Mutating a minibinder against a Dam-replacing protein HTH domain

The surface covered by this binder was a mostly helical face of a bacterial Dam-replacing protein HTH domain-containing protein, where aromatic and aliphatic side chains lay among charged ones. The binder was a 93-residue chain with three helices.

Target sequence: MVRFSLLKIKKFEEKSKIINNWNKTKFLRNTKLEQKGWLIDIIFCIEKMKKQNFTLQELYTFVPYLKTKYPNNNFIEDKIRQQLQVLRDKNYLTFESRGKYKIKV

Starting binder sequence: NHDHEEEHEEDDEEEEYRYLLLLALEKLLELLELAEGLSESEEPRRIIRELIRQVVRLYQSPPTEESYEELPSVIESIESLREIIEEEEEENQ

The two are predicted to dock like this:
């Protein structure tokens, strides 16, 4: 355990010049990264369906899975809808009609 | 204050790993948005989506030796794409 961490840390740091540049922008962004963790997890659910077109109800079938990762959140469906809007604004997907989405290719 | 540096360093490095994956996703989504505005090539958009899938996969579990080695490669790919897309954006002025 400790040996794993120490060895991985040293090798990681040797490749770290690019990573250090990225870390220097951390303070400039001043973003709440917890919100981005929700985004990653919701993209995972979307990609797991392996479908280009999906409905809100299909995505809601992942609510129990998301509850295991965020057990104290009682508003998971609201988070899903919020993150779908972010993904639309970033051109990851489009809103085809109410409650129906298409992953952009 | 720093007498627990070894334990804090390990926690800090896992937090840094997760931070870098979140930052990678943010940059990839920004690049995806920019690449949509450039009409000439689907290849950058396809590569960006593949990198998004990789970042999402890496985020789902604690870091491993393999995943620590993948992260620098992902970051290099993002920087290469950024340079390509920004150069195309300048040429389209």

None of these binders was made or assayed, so all structures and binding effects are computed predictions. A script chose the mutations, and each mutant was compared with the parent sequence, meaning the best design up to that point. Residues belong to the binder unless marked as the target's.

1. When introduced into helix 1, Y19M/E33T improved predicted binding. Y19 had rested against target K26 and L33 and hydrogen-bonded to the former's backbone; methionine lay against target L28 and L33, plausibly a good setting for a flexible, nonpolar chain. T33 exchanged a salt bridge to target K90 for a hydrogen bond to target N91, and the binder shifted. Neither mutation could be credited alone, and both passed into the parent sequence.

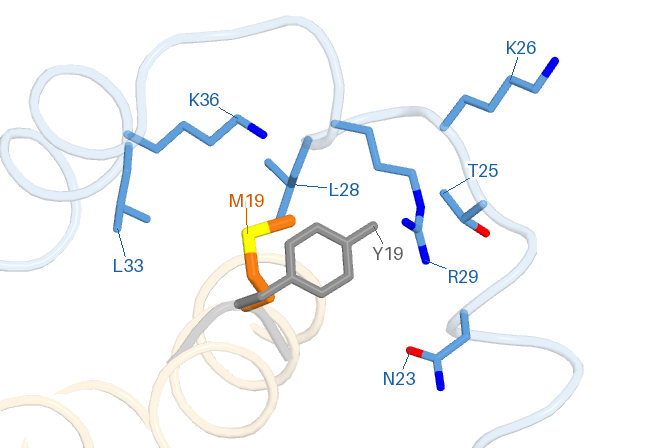
Y19M, with the old side chain gray, the new one orange and target residues, including K26, L28 and L33, blue. Here and below, any dashes link polar atoms that lie close in one sampled model; the description keeps to bonds found in a majority of the models.

2. The predicted affinity of E13I/L23V/E36K came out behind that of the parent sequence. Along helix 1, I13 found target I9, and V23 kept leucine's contact with target W22 while adding target K26. Position 36, however, lost its salt bridge to target K104 and only grazed target N91. Reversing the charge near a lysine may have outweighed the new contacts.

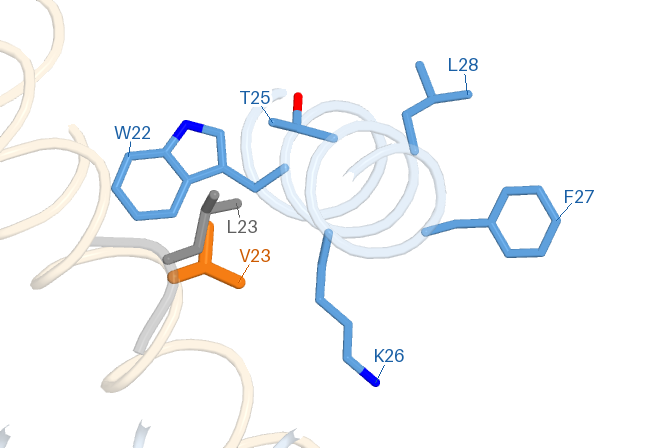
L23V beside target W22, K26 and F27.

3. Put simply, Y59I/I78L was predicted to make the binder hold far less tightly. Position 59 in helix 2 moved from target I40 to target F44, and position 78 in helix 3 from target W22 to target F27. As the binder resettled, L20 and L23 also left target W22, suggesting that these seemingly mild swaps had disrupted the packing around the tryptophan.

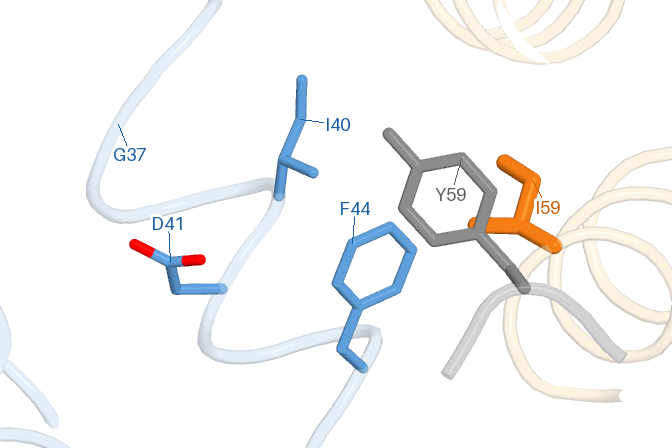
Y59I near target I40, D41 and F44.

4. Modelled next was E14A/R53K, which appeared to leave binding about the same, so it was not kept. Position 14 in helix 1 had no lasting target contact either way. In helix 2, K53 still lay against target E47 but lacked arginine's salt bridge, implying that this ion pair contributed little.

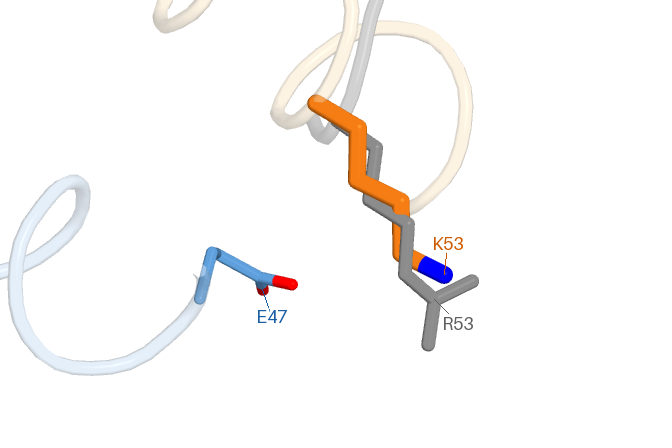
R53K alongside target E47.

5. Placed in helix 1, E9I/E26R impaired predicted binding. Position 9 stayed clear of the target. E26 had formed a salt bridge with target K90 in the parent sequence, whereas arginine brought a positive charge close to target K36, and the binder moved. Trading attraction for repulsion seemed the likely cost.

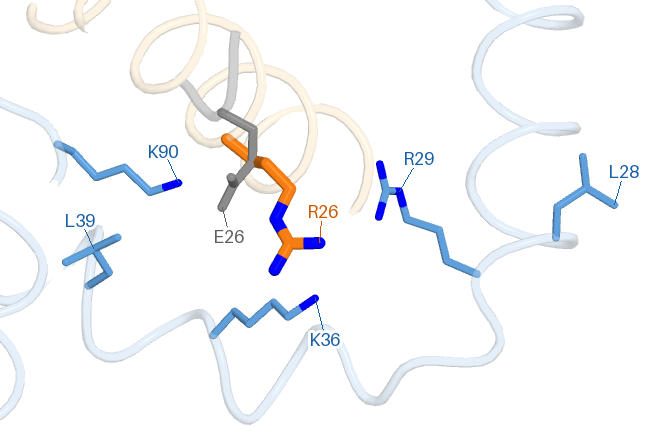
E26R among target R29, K36 and K90.

6. Set against the parent sequence, E16Q/R49Y/V56W fell far behind in computed affinity. E16 in helix 1 had hydrogen-bonded to target N23; in helix 2, R49 had touched target I103, and V56 had nestled among target I40, I43 and F44. The mutant could not be placed reliably, leaving no new contacts to interpret. Tryptophan may have been too large for the valine's site.

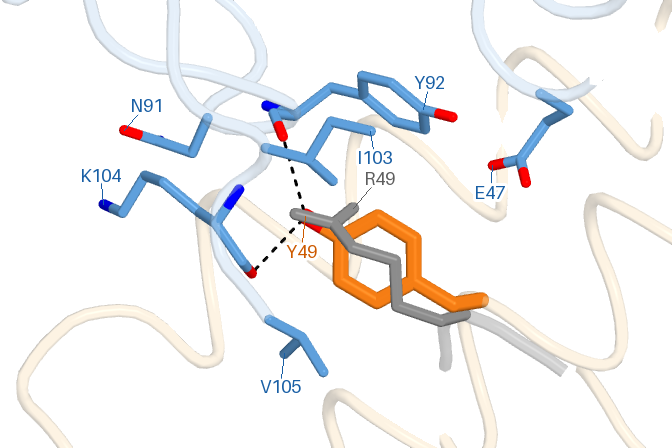
R49Y with target Y92, I103, K104 and V105.

7. In short, E13W/R49E greatly loosened the predicted hold on the target. W13, like the glutamate before it, found no stable partner. Position 49 moved from target I103 to target V105, and in the altered pose R45 left target V105 and R53 lost its packing against target E47. These losses along helix 2 pointed tentatively to R49E.

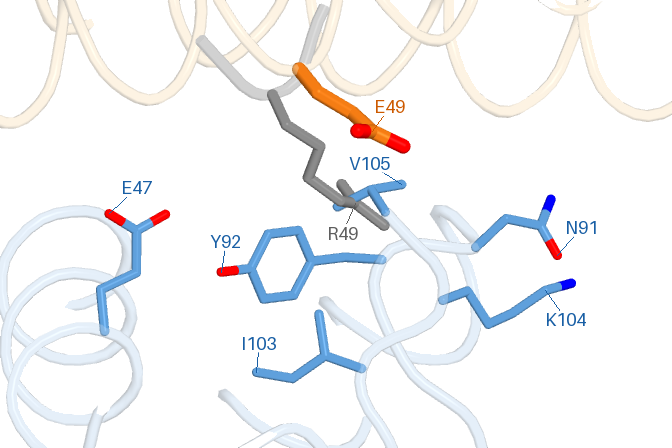
R49E near target E47, I103 and V105.

8. The model of E10A/L20R/E36N suggested essentially unchanged binding, and the parent sequence stood. Position 10 remained outside the interface. Further along helix 1, L20 had contacted target I19 and W22, while arginine only brushed the tryptophan, which A24 also left as the binder shifted. N36 stayed against target N91 without the salt bridge to target K104. Apparently neither L20 nor that bridge was essential.

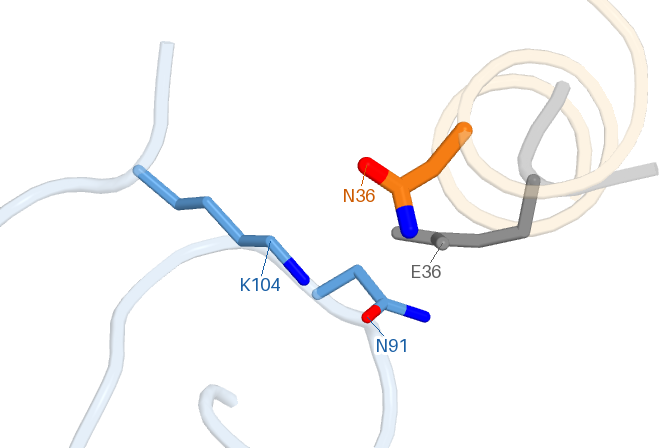
E36N beside target N91 and K104, with the old binder superimposed on the new pose.

9. Introducing E9D/E10Q/E13Q had no appreciable effect on predicted binding, and it was not carried forward. None of these early helix 1 positions engaged the target consistently, before or after. The binder adjusted, with E16 settling against target N23 and R45 leaving target V105, but the two negative charges removed seemed dispensable.

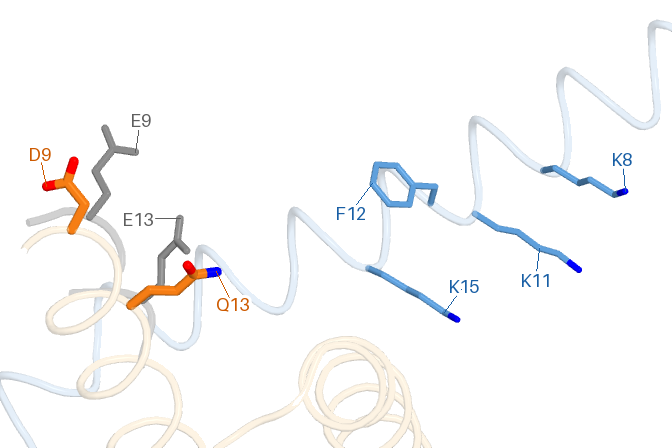
E13Q and E9D with target K8, K11, F12 and K15.

10. In expected affinity, E13D/E14V/E69V came out about even with the parent sequence, which was retained. Positions 13 and 14 still had no steady partners. V69 in helix 3 reached target K8, a contact the glutamate had lacked, but this peripheral addition brought no evident benefit.

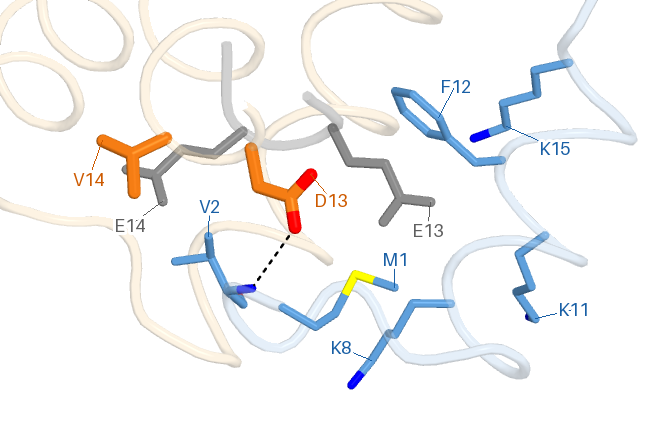
E13D and E14V with target K8, K11, F12 and K15.

11. Put plainly, L25E/V56I was predicted to make the binder stick much less tightly. L25 in helix 1 had sat against target L39, I40 and I43, sharing a hydrophobic patch with V56. No trustworthy arrangement emerged for the mutant. Burying a carboxylate there would probably be costly, although the extra bulk of I56 could also have contributed.

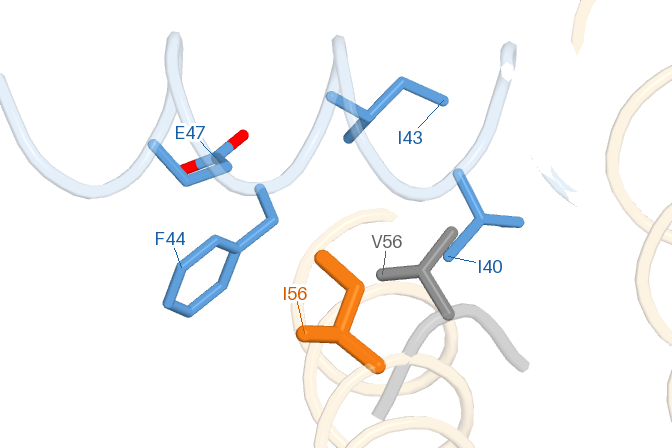
V56I beside target I40, I43 and F44.

12. As modelled, L20V/I52F appeared to impair binding severely. V20 lost leucine's contact with target I19 and only skimmed target W22 and N23. In helix 2, F52 remained on target Y92 and also reached target I43, while T33 lost its hydrogen bond to target N91. Since position 20 had tolerated arginine in mutant 8, crowding by the phenylalanine was a reasonable but unproven suspicion.

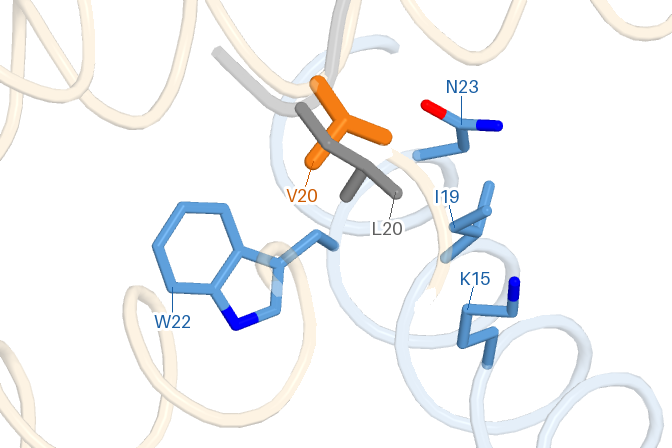
L20V near target I19, W22 and N23.

13. Built into the parent sequence, E6D/L21D/P72Y sharply weakened predicted binding. In helix 1, position 6 stayed off the target, and D21 made glancing contact with target L33, where leucine had had no steady partner. P72 in helix 3 had scarcely met target I18, but tyrosine lay against target E14, K15 and I18 in a different binding arrangement. The large ring may have redirected the binder, or aspartate may have unsettled its own helical packing.

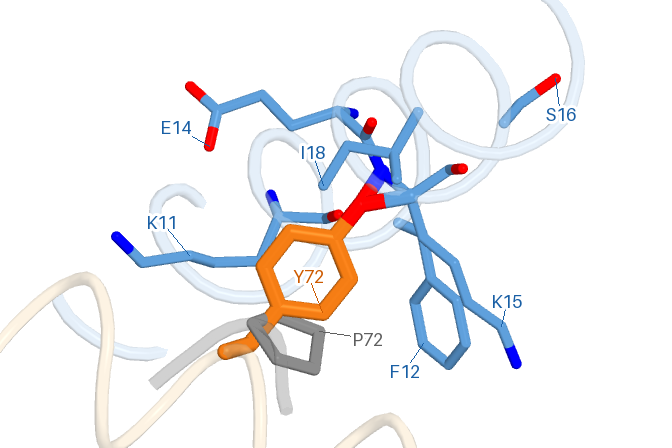
P72Y with target E14, K15 and I18.

14. The computed affinity of M19S/L29H trailed far behind that of the parent sequence. Serine gave up methionine's contacts with target L28 and L33 for one with target K26, while H29, also in helix 1, remained against target K90. Elsewhere L25 left target L39, and Q60 lost its hydrogen bond to target Y65. Both substitutions added polarity, probably at the expense of hydrophobic burial.

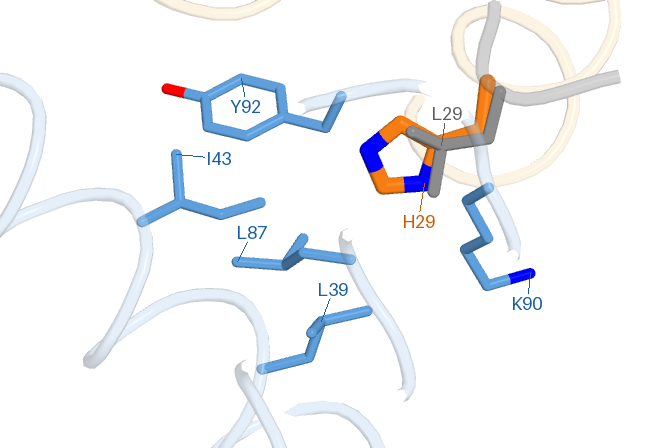
L29H among target L39, K90 and Y92.

15. Simply stated, L23D/R45K/Q60M made the predicted grip much weaker. Position 23 traded target W22 for a salt bridge with target K36. In helix 2, K45 lost arginine's contact with target V105, and M60 lay along target I40, D41 and F44 without glutamine's hydrogen bonds to target Y65 and K69. The new contacts apparently could not replace the old ones.

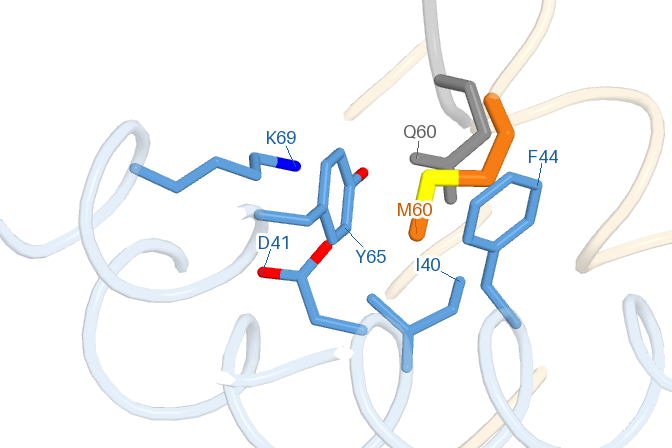
Q60M with target D41, F44, Y65 and K69.

16. Modelled in this case was R18K/E36N/R49F, and it appeared to enhance binding. Where R49 had contacted target I103, phenylalanine fitted against target Y92, I103, K104 and V105. N36 stayed on target N91 and replaced the salt bridge to target K104 with a hydrogen bond, while K18 in helix 1 newly grazed target L33. The binder shifted, M19 gained target F27, and R45 no longer held its charge near target K104, though R53 lost its salt bridge. Filling a largely nonpolar corner with a ring was an attractive explanation, but F49 was not tried alone. All three mutations entered the parent sequence.

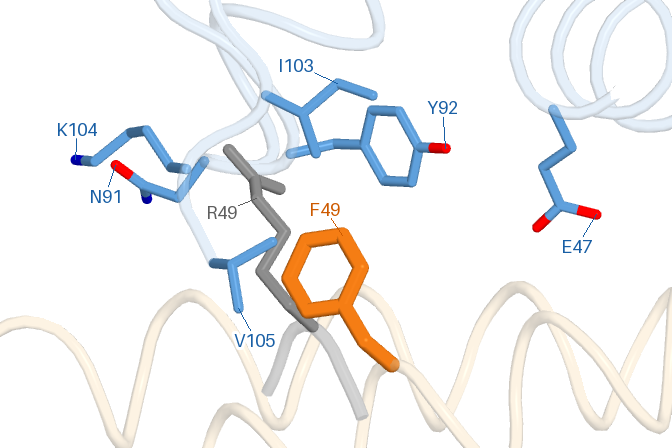
R49F with target Y92, I103, K104 and V105.

17. Added to the new parent sequence, L20M/E26S/L32E greatly impaired predicted binding. In helix 1, position 20 moved from target I19 to target W22, and position 26, by now unpartnered, gained faint contacts with target L33 and K36. Position 32 left target Y92 for target K90. As the binder moved, L22 lost target I40 and L25 lost target L39. A charge in place of the leucine on the tyrosine may have disturbed that packing.

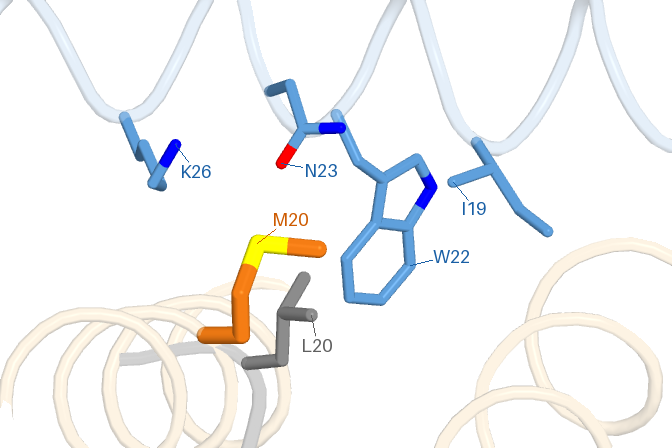
L20M beside target I19, W22 and N23.

18. Compared with the parent sequence, R53I/V55F/E79Q came out far behind in predicted affinity. In helix 2, I53 stayed against target E47, and F55 lost valine's marginal contact with target I40. E79 in helix 3 had touched target I18 and hydrogen-bonded to target W22; glutamine did neither, and I78 also left the tryptophan as the binder shifted. Glutamate may be the better acceptor for the indole NH, although the bulk of F55 could equally have disturbed the helices.

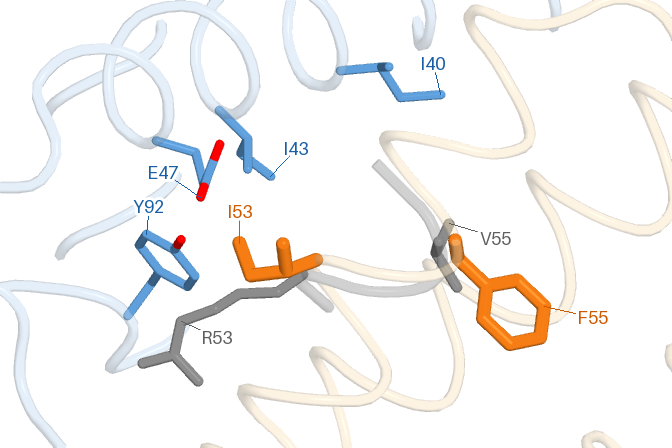
R53I and V55F with target I40, I43, E47 and Y92.

19. In plain terms, L29Y/E79W was expected to make the binder stick far less tightly. L29 had rested on target K90 and Y92, and E79 had engaged target I18 and W22. The mutant's position was too uncertain for contacts to explain the result, though two large rings may simply not have fitted.

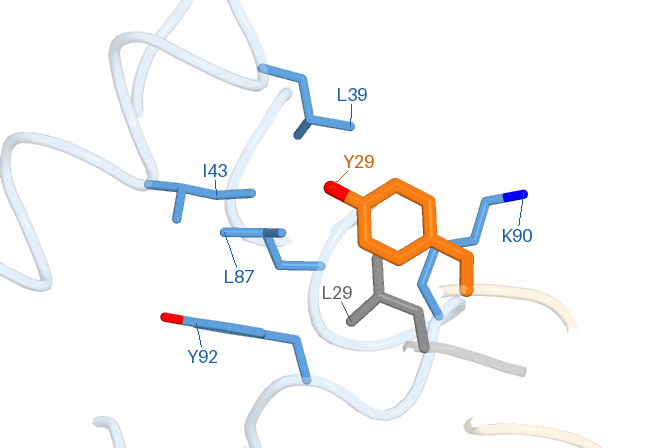
L29Y near target L39, K90 and Y92.

The best design was mutant 16, which carried Y19M/E33T together with R18K/E36N/R49F. Its predicted binding was far better than that of the starting binder, and its interface was modelled with confidence.

Final binder sequence: NHDHEEEHEEDDEEEEYKMLLLLALEKLLELLTLANGLSESEEPRRIIFELIRQVVRLYQSPPTEESYEELPSVIESIESLREIIEEEEEENQ

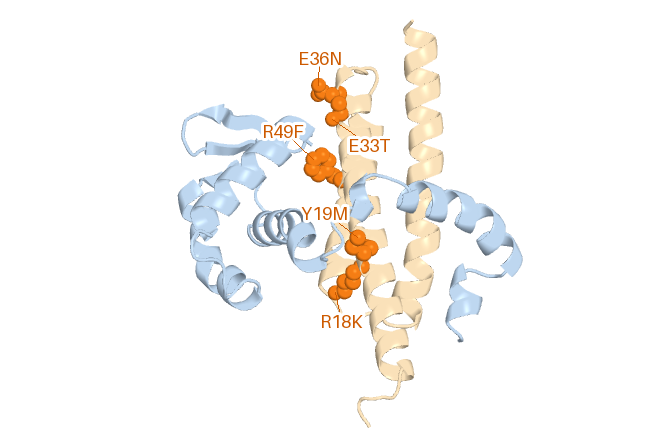
The whole final complex, with the target pale blue, the binder pale orange and side chains that differ from the start as orange spheres.

The predictions favored a binder that covered three nonpolar regions of this target. In the centre, L22, L25, V56 and Y59 covered the patch formed by target L39, I40, I43 and F44, with M19 nearby on target F27 and L33. To one side, L23, A24, K27, I75 and I78 surrounded target W22, and E79 hydrogen-bonded to it. To the other, L29, L32, I52 and F49 gathered on target Y92, with the phenylalanine extending to the target's C-terminal residues. Mostly aliphatic side chains of moderate size suited these sites, with rings at 49 and 59. At the margins, the favored design used neutral hydrogen-bonding groups: T33 for target K90 and N91, N36 for target K104, and Q60 for target D41, Y65 and K69.

Because mutations always came in groups, the case against any single one remained an inference. Still, the predictions disfavored mutants with acidic residues in place of leucines 21, 23, 25 or 32, glutamate at 49, more polar residues at 19 and 29, positive charges at 26 or 36 near target lysines, or large rings at 29, 52, 55, 56, 72 or 79. The early part of helix 1 and the salt bridge from position 53 seemed to matter little. Keeping the hydrophobic regions closely covered appeared to count for more than adding ion pairs or peripheral contacts.